Q: The target is a squalene/phytoene synthase family protein from Burkholderiaceae: MRDPARAFLLGPLLKGVSRSFYLTLRVLPAGMRDPVGLAYLLARAADTIADTPLIEPALRLRMLLTLRAHVNNDEYDRGPLREIVGQLAAQQQQSDERRLLESLEPALAILQQLGERDREAVRSIVSTLTRGMEFD

The starting binder is a nanobody of 120 residues: QVQLQESGGGLVQAGGSLRLSCAASGSTDGIFLMGWYRQAPGKQRELVAAIVLGFYTDYANSVKGRFTISRDNAANTVYLQMNSLKPEDTAVYYCNVNSLNSRLEETEYWGQGTQVTVSS

Predicted starting complex, target first:
């Protein structure tokens, strides 16, 4: 039986937030689809945080750094992440962006399920894609 | 905008080797996927090899074990080392680059193509 959370995150949710990139992802070899797709989801979540205008800039930066810490560390306290979800998800006008923020814990769980090579790759891709978002 | 400059094609006898190069310039910060496609006369363009930020490489089955993709991050250049070439490898080879901007919007870029001809 396939993991339903993984199937939702890397299928309908990813499609909902990634339009043209989803088509590119589908033509990639199967070995890189899930890691690259997960990296995009996590980067999109960071972009959603950076673009949330109703949150003070200092708080947005703290939330971005918190998300990066959760992506980059094997062990972490999930309290700060839940705080991010609680503060931001209700403020999203787009249902897919709200679902994305609400799915951060499941997404990070998938990251921990990957083999070490894939997890390192996701972390590097997320770092590359989120470079510069701190200056928003 | 990303500009692509391809080089390294040519004529080679079966069993020989060639190395293709594709240098990316311009707005290269968002490049995450680089690769090579090829198109033989009368056939559809097909993926040959791809590399994601140096972490993932993958190959068409027909070239596995013979071709190697690599990337020089400092030079923003991707290479395709083609060994044990066969007449079936004859095609125009195209560099392909996918870039994501700061809003994570994708833009795809293609090189002009370089001819590889493998004689029997």

What is the site like?

A: It is mostly helical. With each chain numbered sequentially, not by an antibody scheme, the target offers nonpolar side chains such as Phe21, Met32, Val36, Ile125 and Leu129, plus Leu28 and Pro29 in a loop. Its charged residues include Arg44, Asp47, Asp51, Arg117 and Asp118.

Every structure and binding verdict here is computed, not measured. Each trial makes a swap in the template, the best design so far. Initially that is the starting nanobody, which has no reliable placement on the target.

Q: Would p.Asn101Thr make the binder better?

A: Probably not; it looks worse. This CDR3 swap trades an amide for a branched hydroxyl side chain, but neither version docks convincingly, so contacts cannot explain the drop.

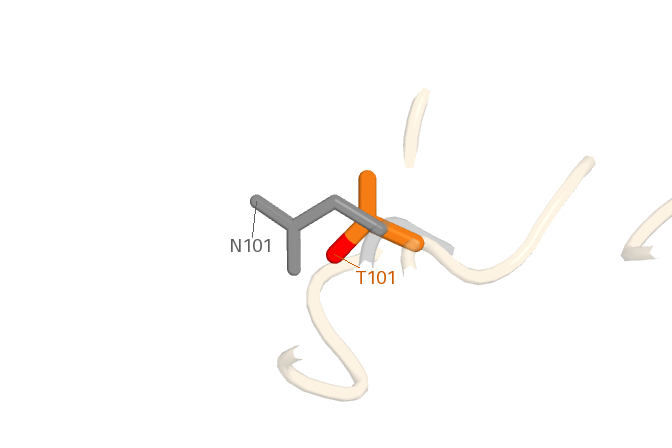
The p.Asn101Thr swap, old side chain gray and new orange, with no target residue (blue in other close-ups) near enough to draw. Each close-up shows one of several predicted models, with close polar atoms joined by dashes; some don't hold up in repeat predictions, and the text doesn't count them.

Q: My colleague thinks p.Glu108Gln binds more poorly than the template. Is that true?

A: No, predicted binding is comparable, and the template stays. Removing this negative charge from CDR3 leaves the placement unresolved.

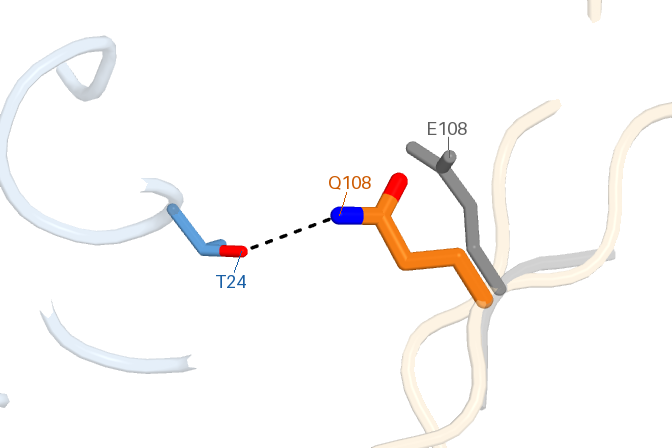
The p.Glu108Gln swap with target Thr24.

Q: Where does p.Leu100Tyr land relative to the template?

A: Below it in the predictions. CDR3 receives a larger, aromatic side chain, but without a trustworthy pose the cause is unclear.

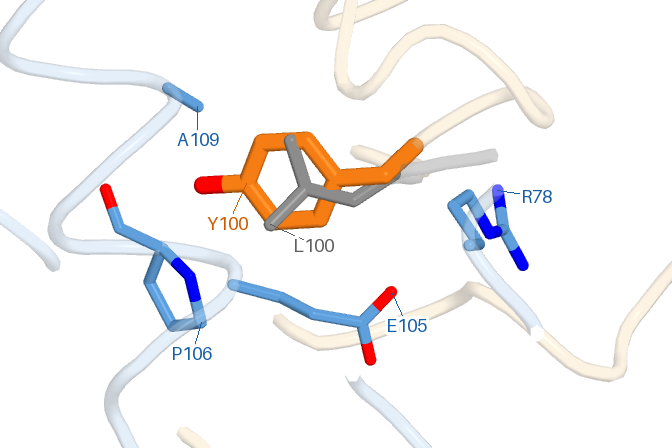
The p.Leu100Tyr swap, old binder laid onto the new pose, with target Arg78, Glu105, Pro106 and Ala109.

Q: Tell me if p.Val52Leu compromises binding.

A: Yes, it is predicted to. This CDR2 side chain stays hydrophobic and grows by one carbon; neither version has dependable contacts to interpret.

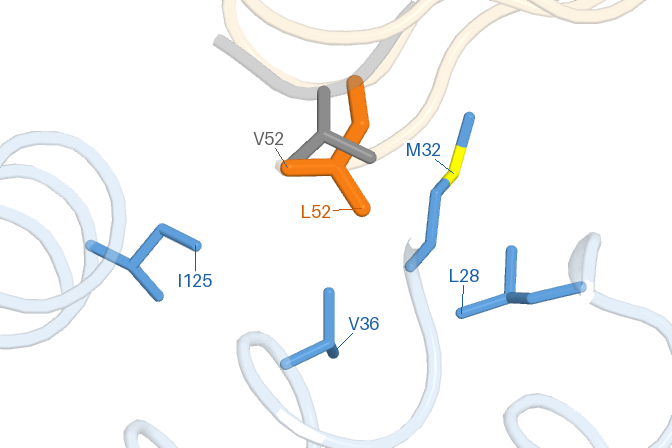
The p.Val52Leu swap with target Leu28, Met32, Val36 and Ile125.

Q: Does p.Leu100Glu gain or lose affinity?

A: It loses predicted affinity, with the pose still uncertain. Since both glutamate and tyrosine fall short, this position may prefer an aliphatic side chain.

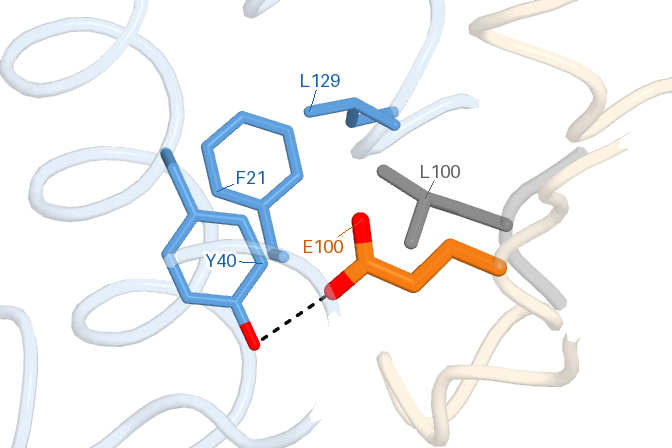
The p.Leu100Glu swap with target Phe21, Tyr40 and Leu129.

Q: Would p.Phe55Trp improve the binder?

A: Probably not; it looks worse. Enlarging this CDR2 aromatic group yields no credible docking, so the reason remains open.

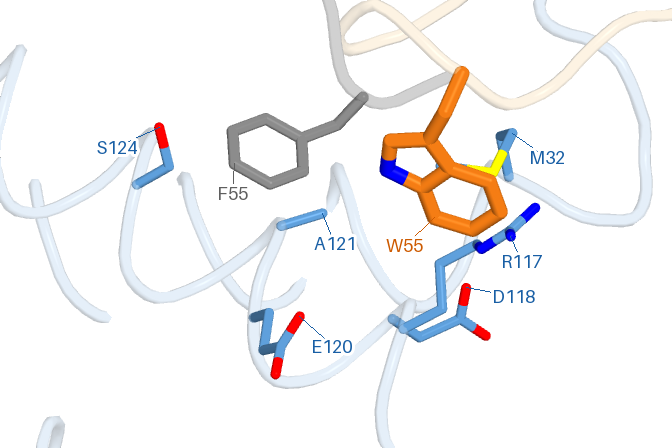
The p.Phe55Trp swap with target Met32, Arg117, Asp118, Ala121 and Ser124.

Q: Is my colleague right that p.Leu100Phe weakens binding?

A: Yes, according to the prediction, again without a settled pose. Phenylalanine is nonpolar too, which suggests that leucine's size or shape matters as well as its hydrophobicity.

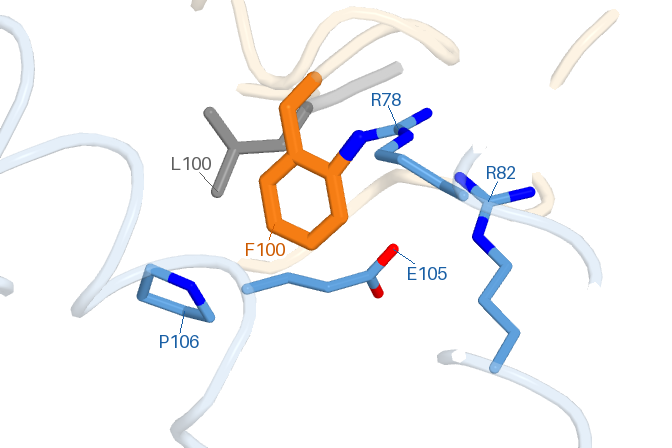
The p.Leu100Phe swap, old binder laid onto the new pose, with target Arg78, Arg82, Glu105 and Pro106.

Q: Where does p.Asn98Gln stand against the template?

A: It is predicted to fall below. The swap lengthens a CDR3 amide side chain by one methylene, and both placements are too doubtful to show why that hurts.

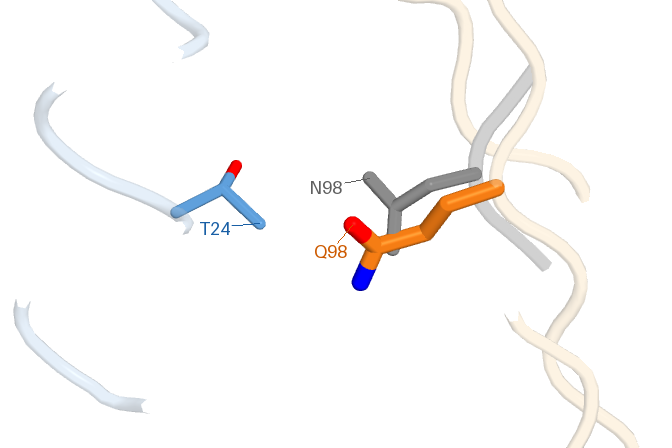
The p.Asn98Gln swap with target Thr24.

Q: Tell me if p.Glu106Thr harms binding.

A: Yes, modelled binding suffers, so the starting design remains the template. A short, neutral, beta-branched residue replaces a long acidic one in CDR3, with no reliable contacts before or after.

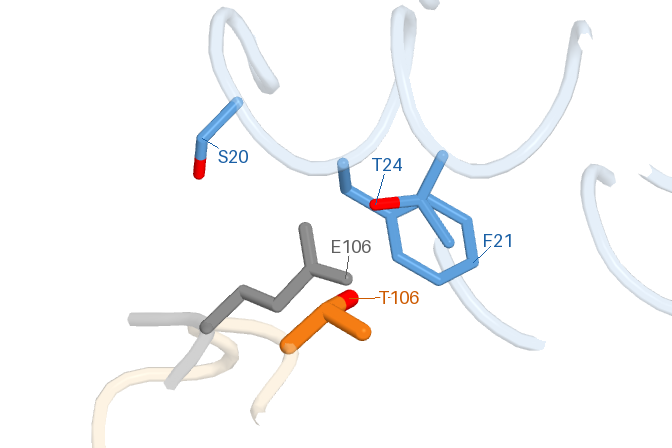
The p.Glu106Thr swap with target Ser20, Phe21 and Thr24.

Q: Tell me whether p.Asp58Gly gains or loses affinity.

A: It gains a great deal of predicted affinity and becomes the template. The nanobody now takes a well-defined pose, although Gly58, in its CDR2, only grazes target Pro29 and Met32. The benefit plausibly comes from what is removed: a carboxylate is costly to bury beside nonpolar residues. Glycine's backbone freedom might also help the loop settle.

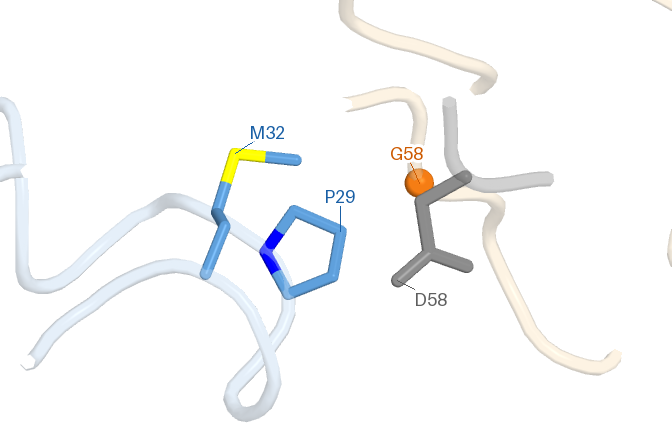
The p.Asp58Gly swap with target Pro29 and Met32.

Q: Would p.Tyr56Val make this template better?

A: Probably not; it looks far worse. In CDR2, Tyr56 lies against target Met32, Pro35, Val36, Asp118, Ala121 and Ile125, and hydrogen-bonds to that aspartate. With valine, the pose is no longer reliable. Tyrosine seems suited to spanning a nonpolar patch while reaching a polar partner, and valine has neither the length nor the hydroxyl.

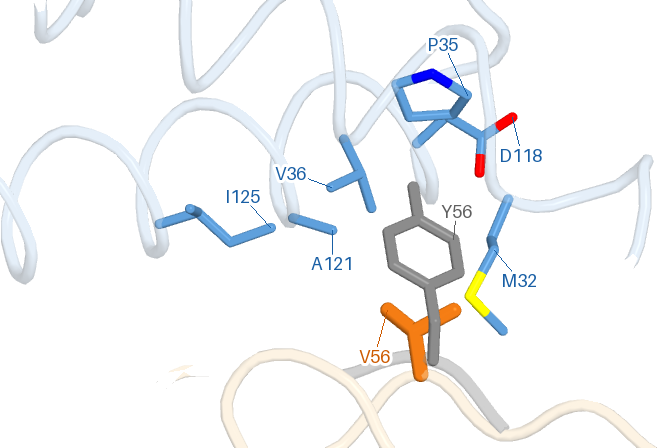
The p.Tyr56Val variant laid onto the template's pose, with target Met32, Pro35, Val36, Asp118, Ala121 and Ile125.

Q: My colleague expects poorer binding from p.Tyr59Ile. Do you agree?

A: No, computed binding is comparable, and the template keeps tyrosine. Either residue at this CDR2 position merely brushes target Pro29. Elsewhere, target Ile125 exchanges binder Tyr56 for binder Phe32 and Val52, and Val52 also meets target Met32, with no evident net benefit.

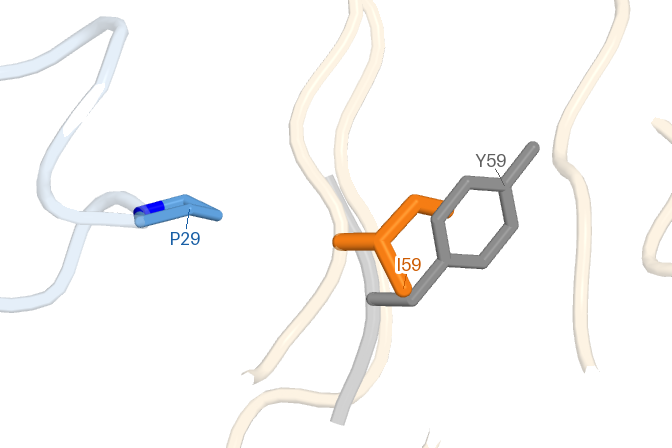
The p.Tyr59Ile swap with target Pro29.

Q: Where does p.Leu104Asn land relative to the template?

A: Far below it, as predicted. Leu104 in CDR3 nestles against target Tyr40, Ala43 and Arg44, and its backbone hydrogen-bonds to Tyr40. The asparagine variant has no convincing placement. Although similar in size, its amide is probably a poor match for a ring, a methyl group and the hydrocarbon stretch of an arginine.

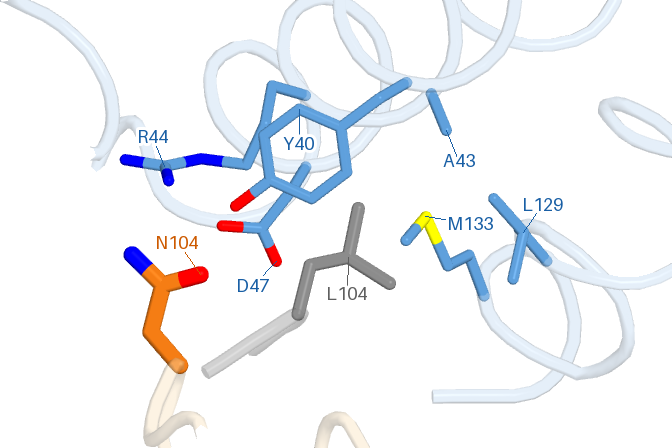
The p.Leu104Asn variant laid onto the template's pose, with target Tyr40, Ala43, Arg44, Leu129 and Met133.

Q: Does p.Ala50Ser compromise binding?

A: Yes, predicted binding weakens. Ala50 in CDR2 lightly touches target Leu28 and Met32; serine does likewise and also skims Pro29, while binder Tyr37 loses its packing against target Val27. A hydroxyl may be unwelcome here because these nonpolar neighbours offer little to replace its bonds to water.

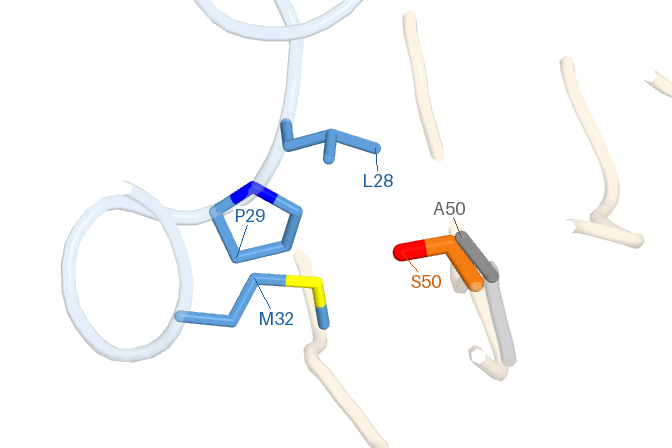
The p.Ala50Ser swap with target Leu28, Pro29 and Met32.

Q: Does affinity rise or fall with p.Glu106Ser?

A: It is predicted to rise, and the swap joins Gly58 in the template. Binder Glu106 hydrogen-bonds to target Ser20, Thr24 and the backbone of Phe21, and rests against Phe21 and Thr24. Serine keeps only the Phe21 packing. Elsewhere, binder Phe32 and Val52 gain target Ile125, and binder Ala50 closes on target Met32, while binder Tyr37 and Tyr56 lose target Val27 and Ile125, respectively.

A small residue may let the hydrophobic surfaces seat better, outweighing the lost hydrogen bonds. Shortening alone cannot be the rule, since threonine fares worse here; its branching, or the earlier template, could account for that.

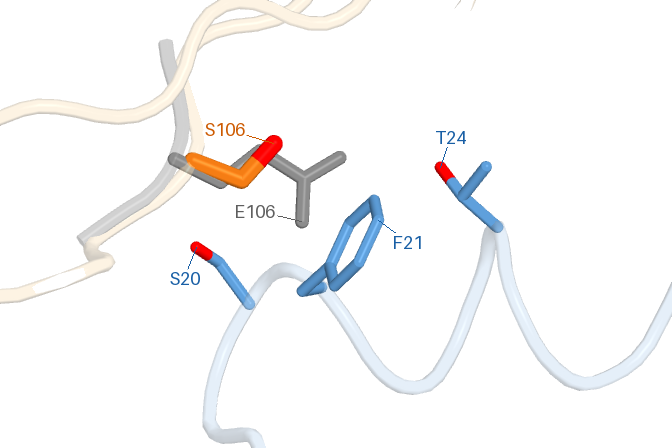
The p.Glu106Ser swap with target Ser20, Phe21 and Thr24.

Q: Would p.Leu104Ile make the binder better?

A: Probably not; it looks unchanged, so leucine stays. Isoleucine retains the backbone hydrogen bond to target Tyr40 and the packing with Tyr40, Arg44 and Leu129, trading Ala43 for Met133. Binder Leu33 also replaces Leu100 against target Phe21. Taken with the asparagine trial, this suggests that hydrophobic bulk matters more here than exact branching.

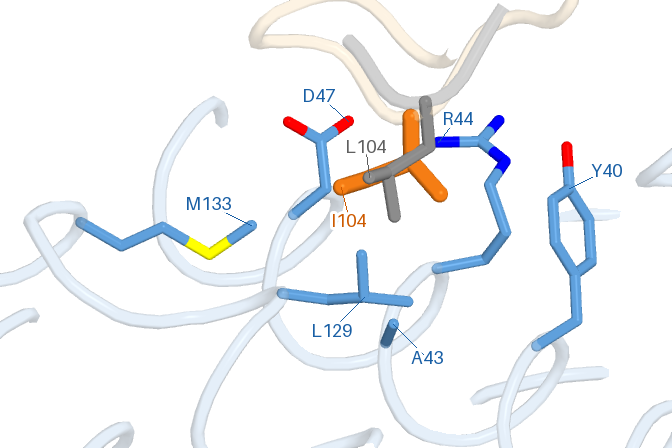
The p.Leu104Ile swap with target Tyr40, Ala43, Arg44, Leu129 and Met133.

Q: Is it true, as my colleague thinks, that p.Leu33Asn binds more poorly?

A: Yes, it is expected to bind far more poorly. Leu33 in CDR1 sits against target Leu28, whereas asparagine meets target Thr24 in a different pose. The leucine pairing probably helps hold the nanobody's orientation, and an amide is a poor substitute.

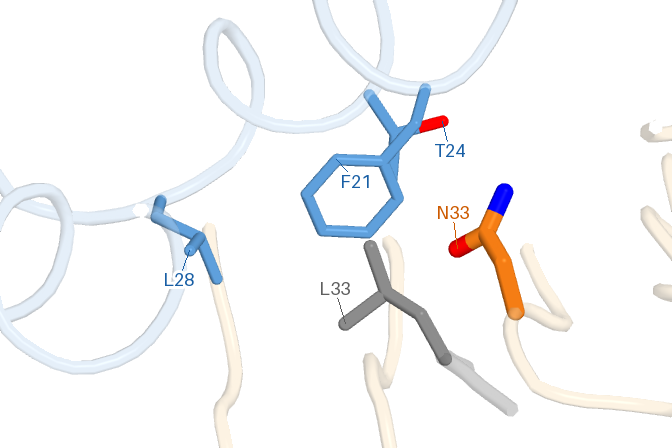
The p.Leu33Asn swap with target Phe21, Thr24 and Leu28.

Q: How does p.Asn98Asp compare with the template?

A: It lands far below in the predictions. Binder Asn98 presses against target Phe21, but aspartate only grazes Ser20 and Phe21. The pose shifts: binder Leu33 loses target Leu28, and framework Leu47 slides from target Leu28 and Pro29 to Val27. Because the shape hardly changes, charge beside the aromatic ring is the likely problem. Neutral glutamine also fares worse, on the starting template, so length may matter too.

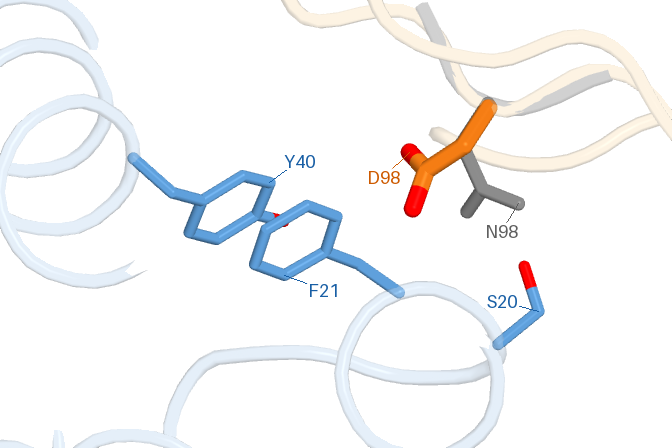
The p.Asn98Asp swap, old binder laid onto the new pose, with target Ser20, Phe21 and Tyr40.

Q: Which design is best overall?

A: The p.Asp58Gly/p.Glu106Ser design, which has a confidently modelled interface and is predicted to bind far better than the start. Its sequence is: QVQLQESGGGLVQAGGSLRLSCAASGSTDGIFLMGWYRQAPGKQRELVAAIVLGFYTGYANSVKGRFTISRDNAANTVYLQMNSLKPEDTAVYYCNVNSLNSRLESTEYWGQGTQVTVSS

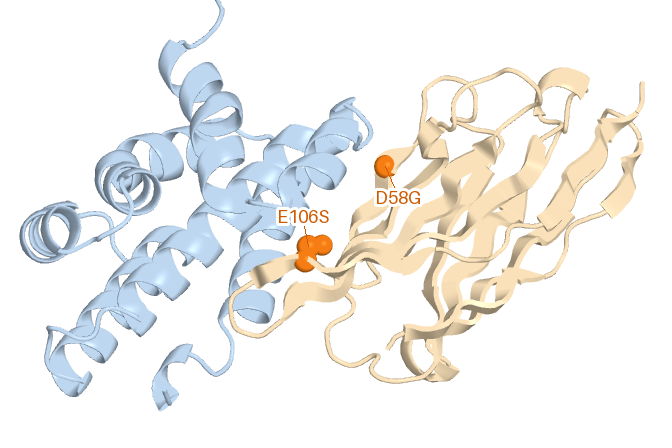
The whole final complex, target pale blue and binder pale orange, with p.Asp58Gly/p.Glu106Ser marked by orange spheres.

Q: What does this target want from a binder?

A: The predictions favor a broad hydrophobic surface with a few polar anchors. On the binder, that means an aliphatic residue at 33 for target Leu28, tyrosine at 56 to cover target Met32, Pro35 and Val36 while bonding to Asp118, and leucine or isoleucine at 104 against target Tyr40 and Arg44. Around target Phe21, they favor binder Asn98, Leu100 and Ser106. Near target Met32, they favor the binder's small, uncharged Ala50 and Gly58.

Binder Phe32, Val52, Leu53 and Phe55 surround target Ile125. Binder Arg103 forms salt bridges with target Asp47 and Asp51, and the backbone of binder Thr57 bonds to target Arg117, though no trial tests those two positions.

The predictions argue against aspartate at binder positions 58 and 98, polar replacements at 33, 50 and 104, shrinking Tyr56 to valine, larger residues at 52, 55 and 98, and aromatic or acidic ones at 100. At 106, they suggest that fit counts for more than extra hydrogen bonds.